The site considered here, on a DNA-binding protein, poses a problem of mixed chemistry. A helix presents proline, valine, alanines and a tyrosine, with charged side chains close by and an acidic loop alongside. A partner must cover the nonpolar surface while leaving the charges paired or in water. The binder is a helical miniprotein of 74 residues.

Target sequence: MTPEPPPPSPHPSPQSPSRPAATPAQALSAMDDLIAASMIGQQEMAQRLGLNVTDLTCFAYVLQAGEDLLTAGDLAARVQVTTGAVTGILNRLERAGYVTRRSDPQDRRRVRVAAVPSAVARAYALYEPHYVRLNALFADYSPEEIAVLTDWFTRATALANSYREELRLRHDPGE

Starting binder sequence: MSDKEIEKAKKEMNFALRVAREVIEQRREADDGDSEKKEELKENIEILIRRLDYLYNEYGIGKEELDEVKKFAQ

Here is the predicted structure of the unmutated complex.
């Protein structure tokens, strides 16, 4: 009695639930590769928008704020630049048609920063195809695997932020 | 799903809806002879609608508003 042979498969499915064994070193190497690719992608995106990477980073925070508009001071803190430097960034972004400045309705001495609607659409046009593909990639992962990824990335981000702060303290030894 | 996650998603949906309506209006106001601008705005509208579809599918919010925007985009 012969068991029925499985049909031949022309390609291994990327949705297979079985995954190769991996080491922490392999996971960290994959993380390094993703970071490098992401940094190169931000440079390409900045060039296509006619911005430098710092301006793009600032614009990304304006987008993330949505309707909860940020002040110039908020943006300076998030980009980690001086208030003078952020003023230059905002001048470039406004001149390029990416942002506008608005008076804060609760404090007219404060300036809030809003994204220009066509600039939001341009940013989505650059980001969304990649995020659609990344989101579709999760179809290859179980809910339990997604939970593990979320936990690891969350904790690794906290560690990266702590390390960056440690470097800032050592890099600036009291000149 | 927490109440804070739903509320954040509602804010994102409302922002994206407003932006989509503004870009649709820009396309309608664009010079008919400037076919490159009209096509760029059409592509931007399609991207914004995909963002809105994502928010609806993920959080179950804004179906009526999304359907209205899709009709307005015609």

All structures and binding effects described here are computed rather than measured, and may be mistaken.

In the starting model, the binder's first helix spans the target loop at G66, E67 and D68 and the target helix at P117 and V120. Its second helix lies against target A121, Y124 and A125. Each mutant is compared with the parent sequence, meaning the best design up to that point. All replacements are in the binder.

## Mutant 1: F15→I and L48→I

The pair F15→I and L48→I is disfavored by the calculation. In the parent, F15 on the first helix rests against target G66, E67 and V120, while L48 on the second meets target A121 and Y124. The mutant cannot be placed reliably, so its contacts are unknown. Isoleucine may be a poor substitute for a broad, flat ring.

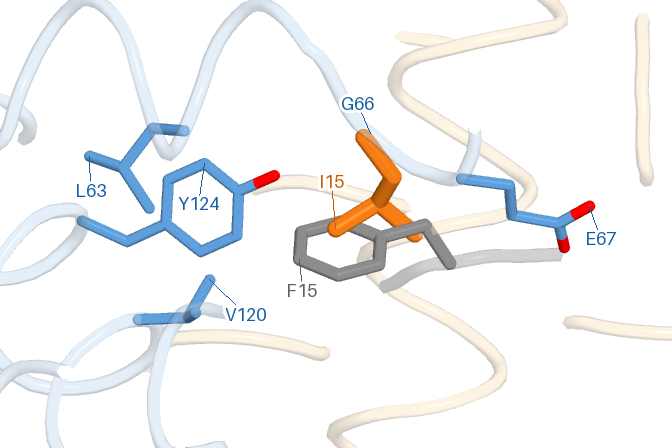
F15→I, with the old side chain in gray, the new one in orange, and target L63, G66, E67, V120 and Y124 in blue. Throughout, dashed lines are the polar contacts of just the one model drawn; the description keeps to bonds found in a majority of the models.

## Mutant 2: N44→W and Y54→L

For N44→W with Y54→L, the predicted effect is negative. Both lie on the second helix, where N44 touches target A121 and Y54 has no lasting contact. No dependable complex emerges. Tryptophan could be too bulky here, although losing the tyrosine might instead disturb the binder itself.

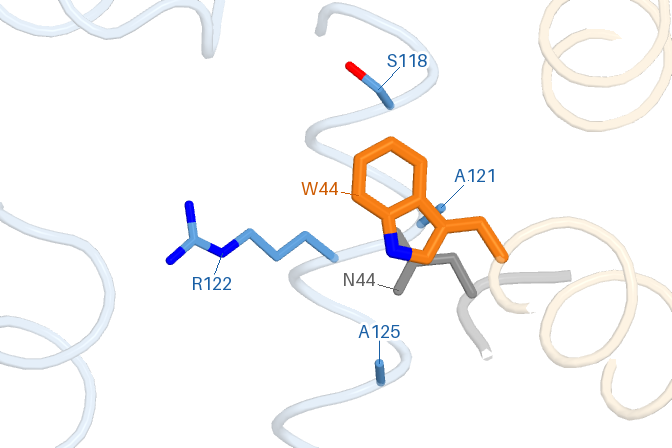
N44→W beside target S118, A121, R122 and A125.

## Mutant 3: F15→P and R18→I

Combining F15→P with R18→I is predicted to be damaging. In the parent, both residues lie against target E67, with which R18 forms a salt bridge. The mutant's position is uncertain, but chemistry suggests two costs: proline tends to break a helix, and isoleucine cannot pair with a carboxylate.

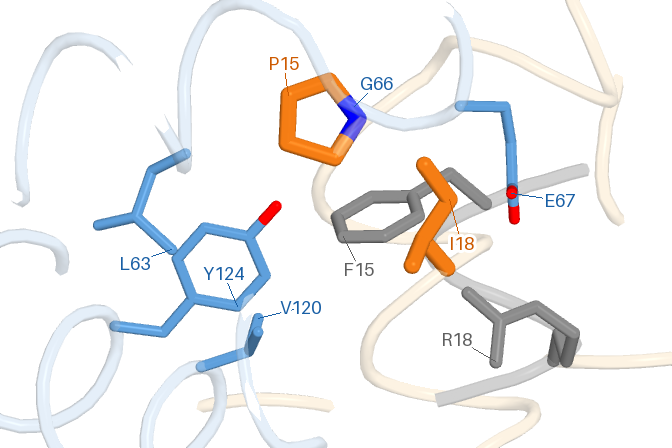
F15→P and R18→I, laid onto the parent's pose, with target L63, G66, E67, V120 and Y124.

## Mutant 4: K11→E and R51→N

The calculation disfavors K11→E together with R51→N. K11, on the first helix, ordinarily pairs with target D68, and R51, on the second, leans on target Y124. The new contacts are unresolved. Glutamate would plausibly repel the aspartate, and asparagine may be too short to reach the tyrosine.

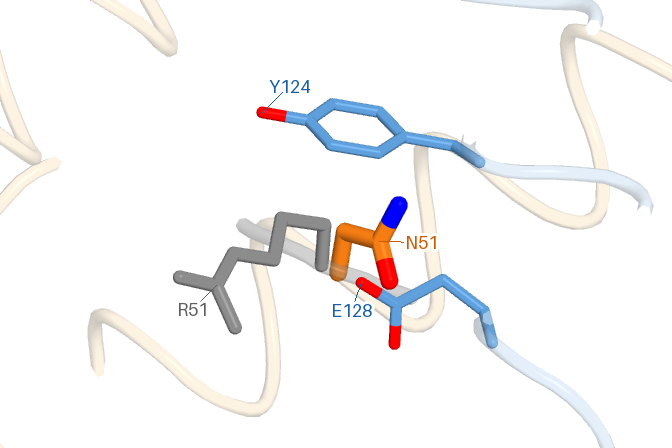
R51→N, superimposed on the parent's pose, near target Y124 and E128.

## Mutant 5: N44→R

On its own, N44→R has a negative predicted effect. The asparagine contacts target A121, whereas the arginine mutant finds no convincing placement. Because the next target residue is R122, repulsion between positive charges is a reasonable inference.

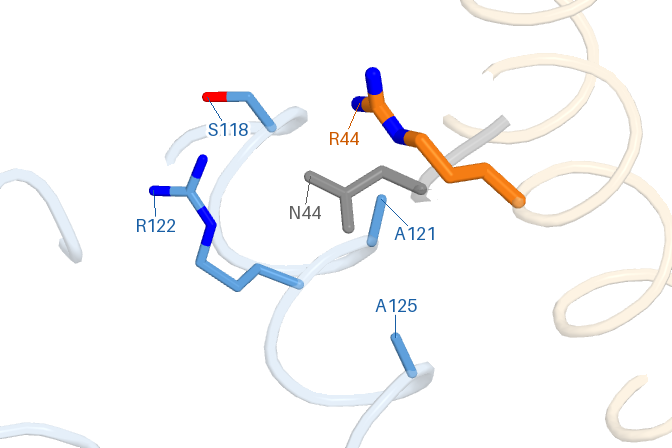
N44→R with target S118, A121, R122 and A125.

## Mutant 6: Q26→M and R51→F

The mutant carrying Q26→M and R51→F is disfavored by the calculation. Q26, on the first helix, makes no persistent contact, while R51 lies on target Y124. Phenylalanine might seem a natural partner for that ring, but the model is too uncertain to show such a pairing, and the contacts do not establish which replacement is responsible.

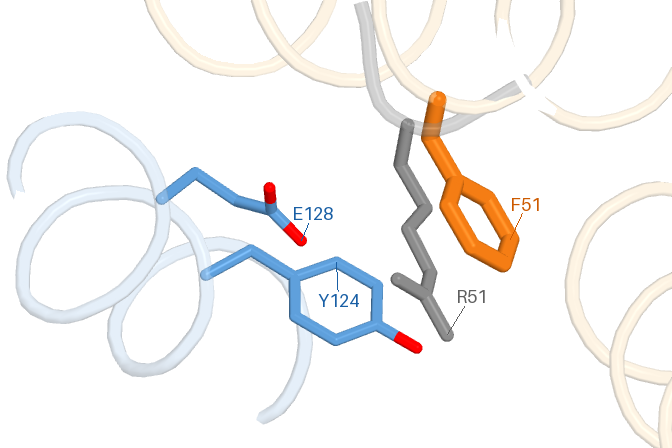
R51→F, overlaid on the parent's pose, beside target Y124 and E128.

## Mutant 7: F15→H and E22→F

Together, F15→H and E22→F are predicted to be damaging. In the parent, F15 sits between the target loop and target V120, and E22, two turns along, touches target P117. The mutant has no well-defined bound arrangement. Histidine keeps a ring but is smaller and more polar, which may matter, as may the added bulk at position 22.

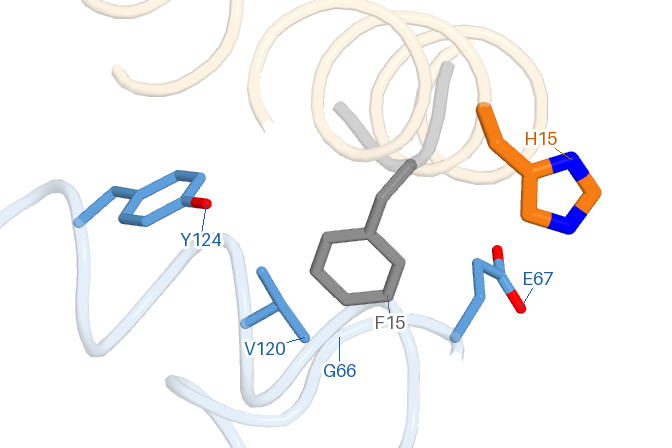
F15→H, placed in the parent's pose, with target G66, E67, V120 and Y124.

## Mutant 8: F15→V and N44→E

The predicted effect of F15→V plus N44→E is negative. The parent's contacts, from F15 to the target loop and from N44 to target A121, have no trustworthy counterparts in the mutant. Valine probably leaves much of the ring's space empty, though the glutamate's share cannot be separated.

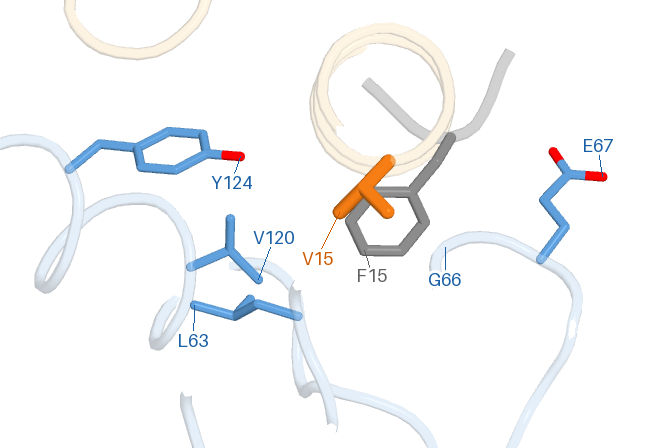
F15→V among target L63, G66, E67, V120 and Y124.

## Mutant 9: V23→L

The single replacement V23→L is strongly favored by the calculation. At this position on the first helix, valine and leucine both contact target P117, so no new partner explains the size of the effect. Leucine reaches farther and suits a helix better than β-branched valine, so it may fit the proline more closely while steadying the binder. This mutant becomes the parent sequence.

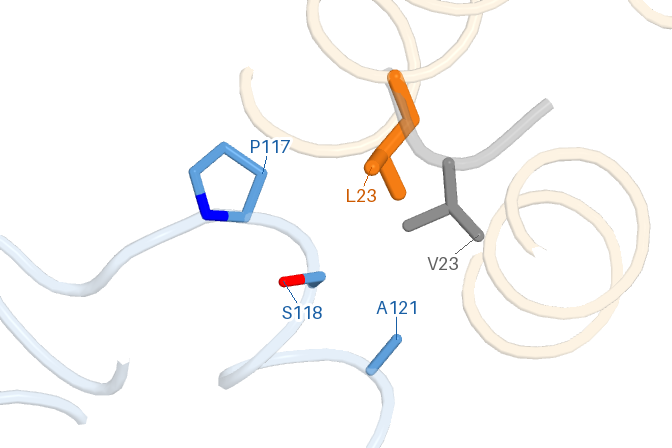
V23→L next to target P117, S118 and A121.

## Mutant 10: F15→I and E22→L

Against the new parent, F15→I with E22→L is predicted to be severely damaging. The original residues cover target G66, E67 and V120 and target P117, respectively, and without them no credible complex is obtained. Both newcomers are nonpolar, which suggests that hydrophobicity without the appropriate shape is insufficient.

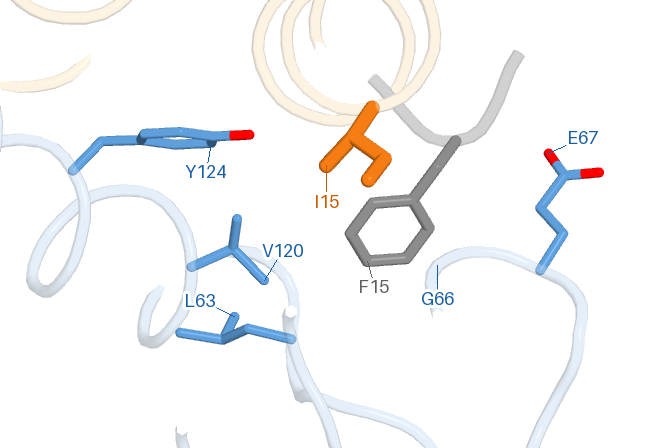
F15→I facing target L63, G66, E67, V120 and Y124.

## Mutant 11: F15→R and I47→M

A large negative effect is predicted for F15→R and I47→M. In the parent, F15 adjoins the acidic loop, and I47 on the second helix meets target A121, Y124 and A125. Although arginine complements the loop's charge, the mutant's placement is unreliable. Burying a charge near target V120 could be costly, and flexible methionine may add a penalty.

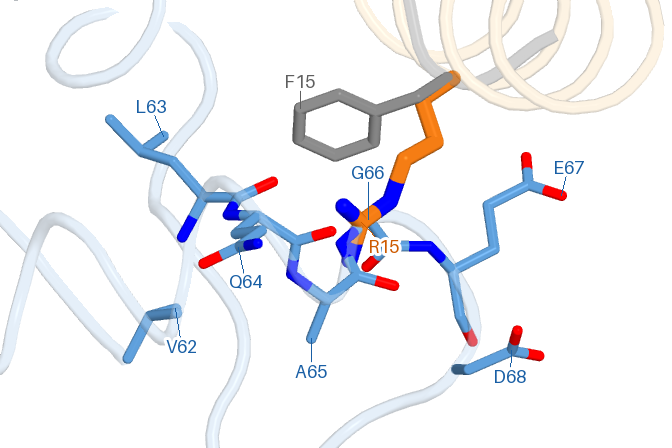
F15→R, laid onto the parent's pose, along target residues V62 to D68.

## Mutant 12: L23→Y and R50→L

The calculation strongly disfavors L23→Y combined with R50→L. The parent sets L23 against target P117 and joins R50, on the second helix, to target E128 by a salt bridge. The mutant's geometry remains undetermined. Leucine cannot preserve that ion pair, and tyrosine may crowd the proline; either could account for the result.

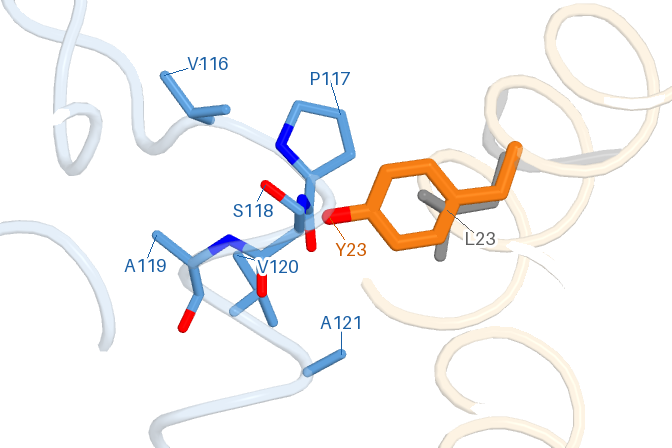
L23→Y, superimposed on the parent's pose, with target residues V116 to A121.

## Mutant 13: I47→T and L48→I

The adjacent replacements I47→T and L48→I are predicted to be advantageous. T47 retains contact with target Y124 and A125 but gives up A121. I48 keeps target A121 and Y124 and also reaches V120, while binder R50 now packs against target E128. The second helix may settle more snugly, though neither replacement can be credited alone. Both enter the parent sequence. L48→I also appears in mutant 1, so suspicion there falls more on F15→I, albeit in a different background.

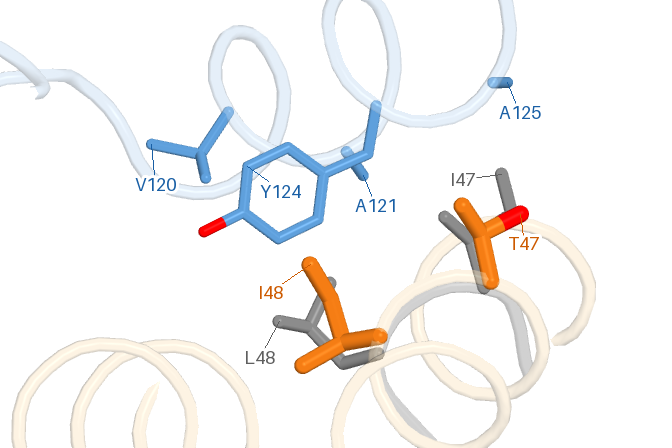
I47→T and L48→I against target V120, A121, Y124 and A125.

## Mutant 14: A16→L and N44→F

With A16→L and N44→F, the predicted effect is positive. A16, on the first helix, has no stable contact, whereas L16 reaches target Y124. F44 extends the asparagine's contact with target A121 to S118 and R122. Elsewhere, binder L23 gains target S118, and binder I48 loses target V120 and Y124. The added nonpolar coverage presumably outweighs those losses, and both replacements are carried forward.

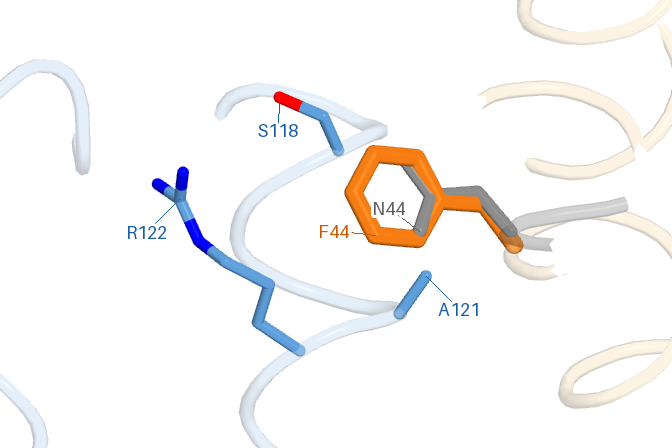
N44→F beside target S118, A121 and R122.

## Mutant 15: N14→R and F44→D

The pair N14→R and F44→D is predicted to be tolerated, with essentially no net change. Position 14, on the first helix, only grazes target E67 with either side chain. D44 keeps target A121, loses S118, and trades packing against R122 for a salt bridge. Binder I48 regains target V120, while binder R18 exchanges its salt bridge to target E67 for simple packing. Charge pairing at position 44 may compensate for the missing ring. The parent sequence is retained.

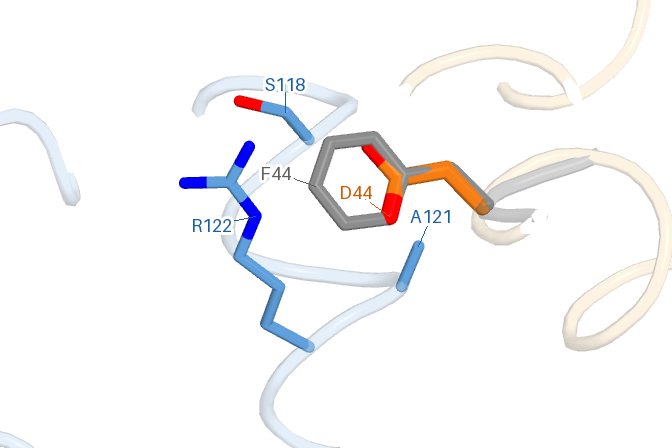
F44→D with target S118, A121 and R122.

## The resulting design

Mutant 14 is the best of the series and is strongly favored by the calculation over the start. It carries A16→L, V23→L, N44→F, I47→T and L48→I.

Final binder sequence: MSDKEIEKAKKEMNFLLRVARELIEQRREADDGDSEKKEELKEFIETIIRRLDYLYNEYGIGKEELDEVKKFAQ

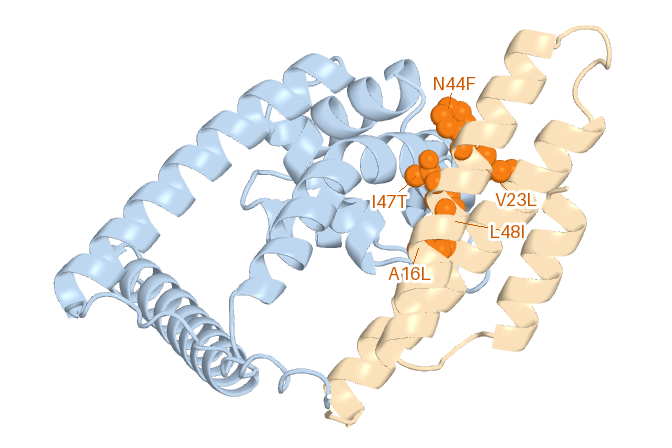
The whole final complex, with the target in pale blue, the binder in pale orange, and side chains that differ from the start as orange spheres.

The predictions favor a closely fitted nonpolar center. On the binder's first helix, F15 lies among target L63, G66, E67 and V120, V19 covers target P117 and V120, and L16 meets target Y124. Leucine at position 23, against target P117 and S118, is the clearest individual gain. Every mutant lacking F15 is disfavored, although each carries a second replacement.

On the second helix, the calculation prefers T47 and I48 as a pair, facing target A121, Y124 and A125. Position 44, beside target R122, accepts phenylalanine or aspartate in the combinations tried, whereas arginine is disfavored alone, and tryptophan and glutamate are disfavored in their pairings.

Around this center, the favored design sets binder K11, R18 and R50 against target D68, E67 and E128, respectively, while binder E12 hydrogen-bonds to target Y124 and binder R51 rests on it. The predictions argue against removing these basic side chains, putting proline in the first helix, or enlarging position 23 to tyrosine, though each of these cautions rests on paired replacements.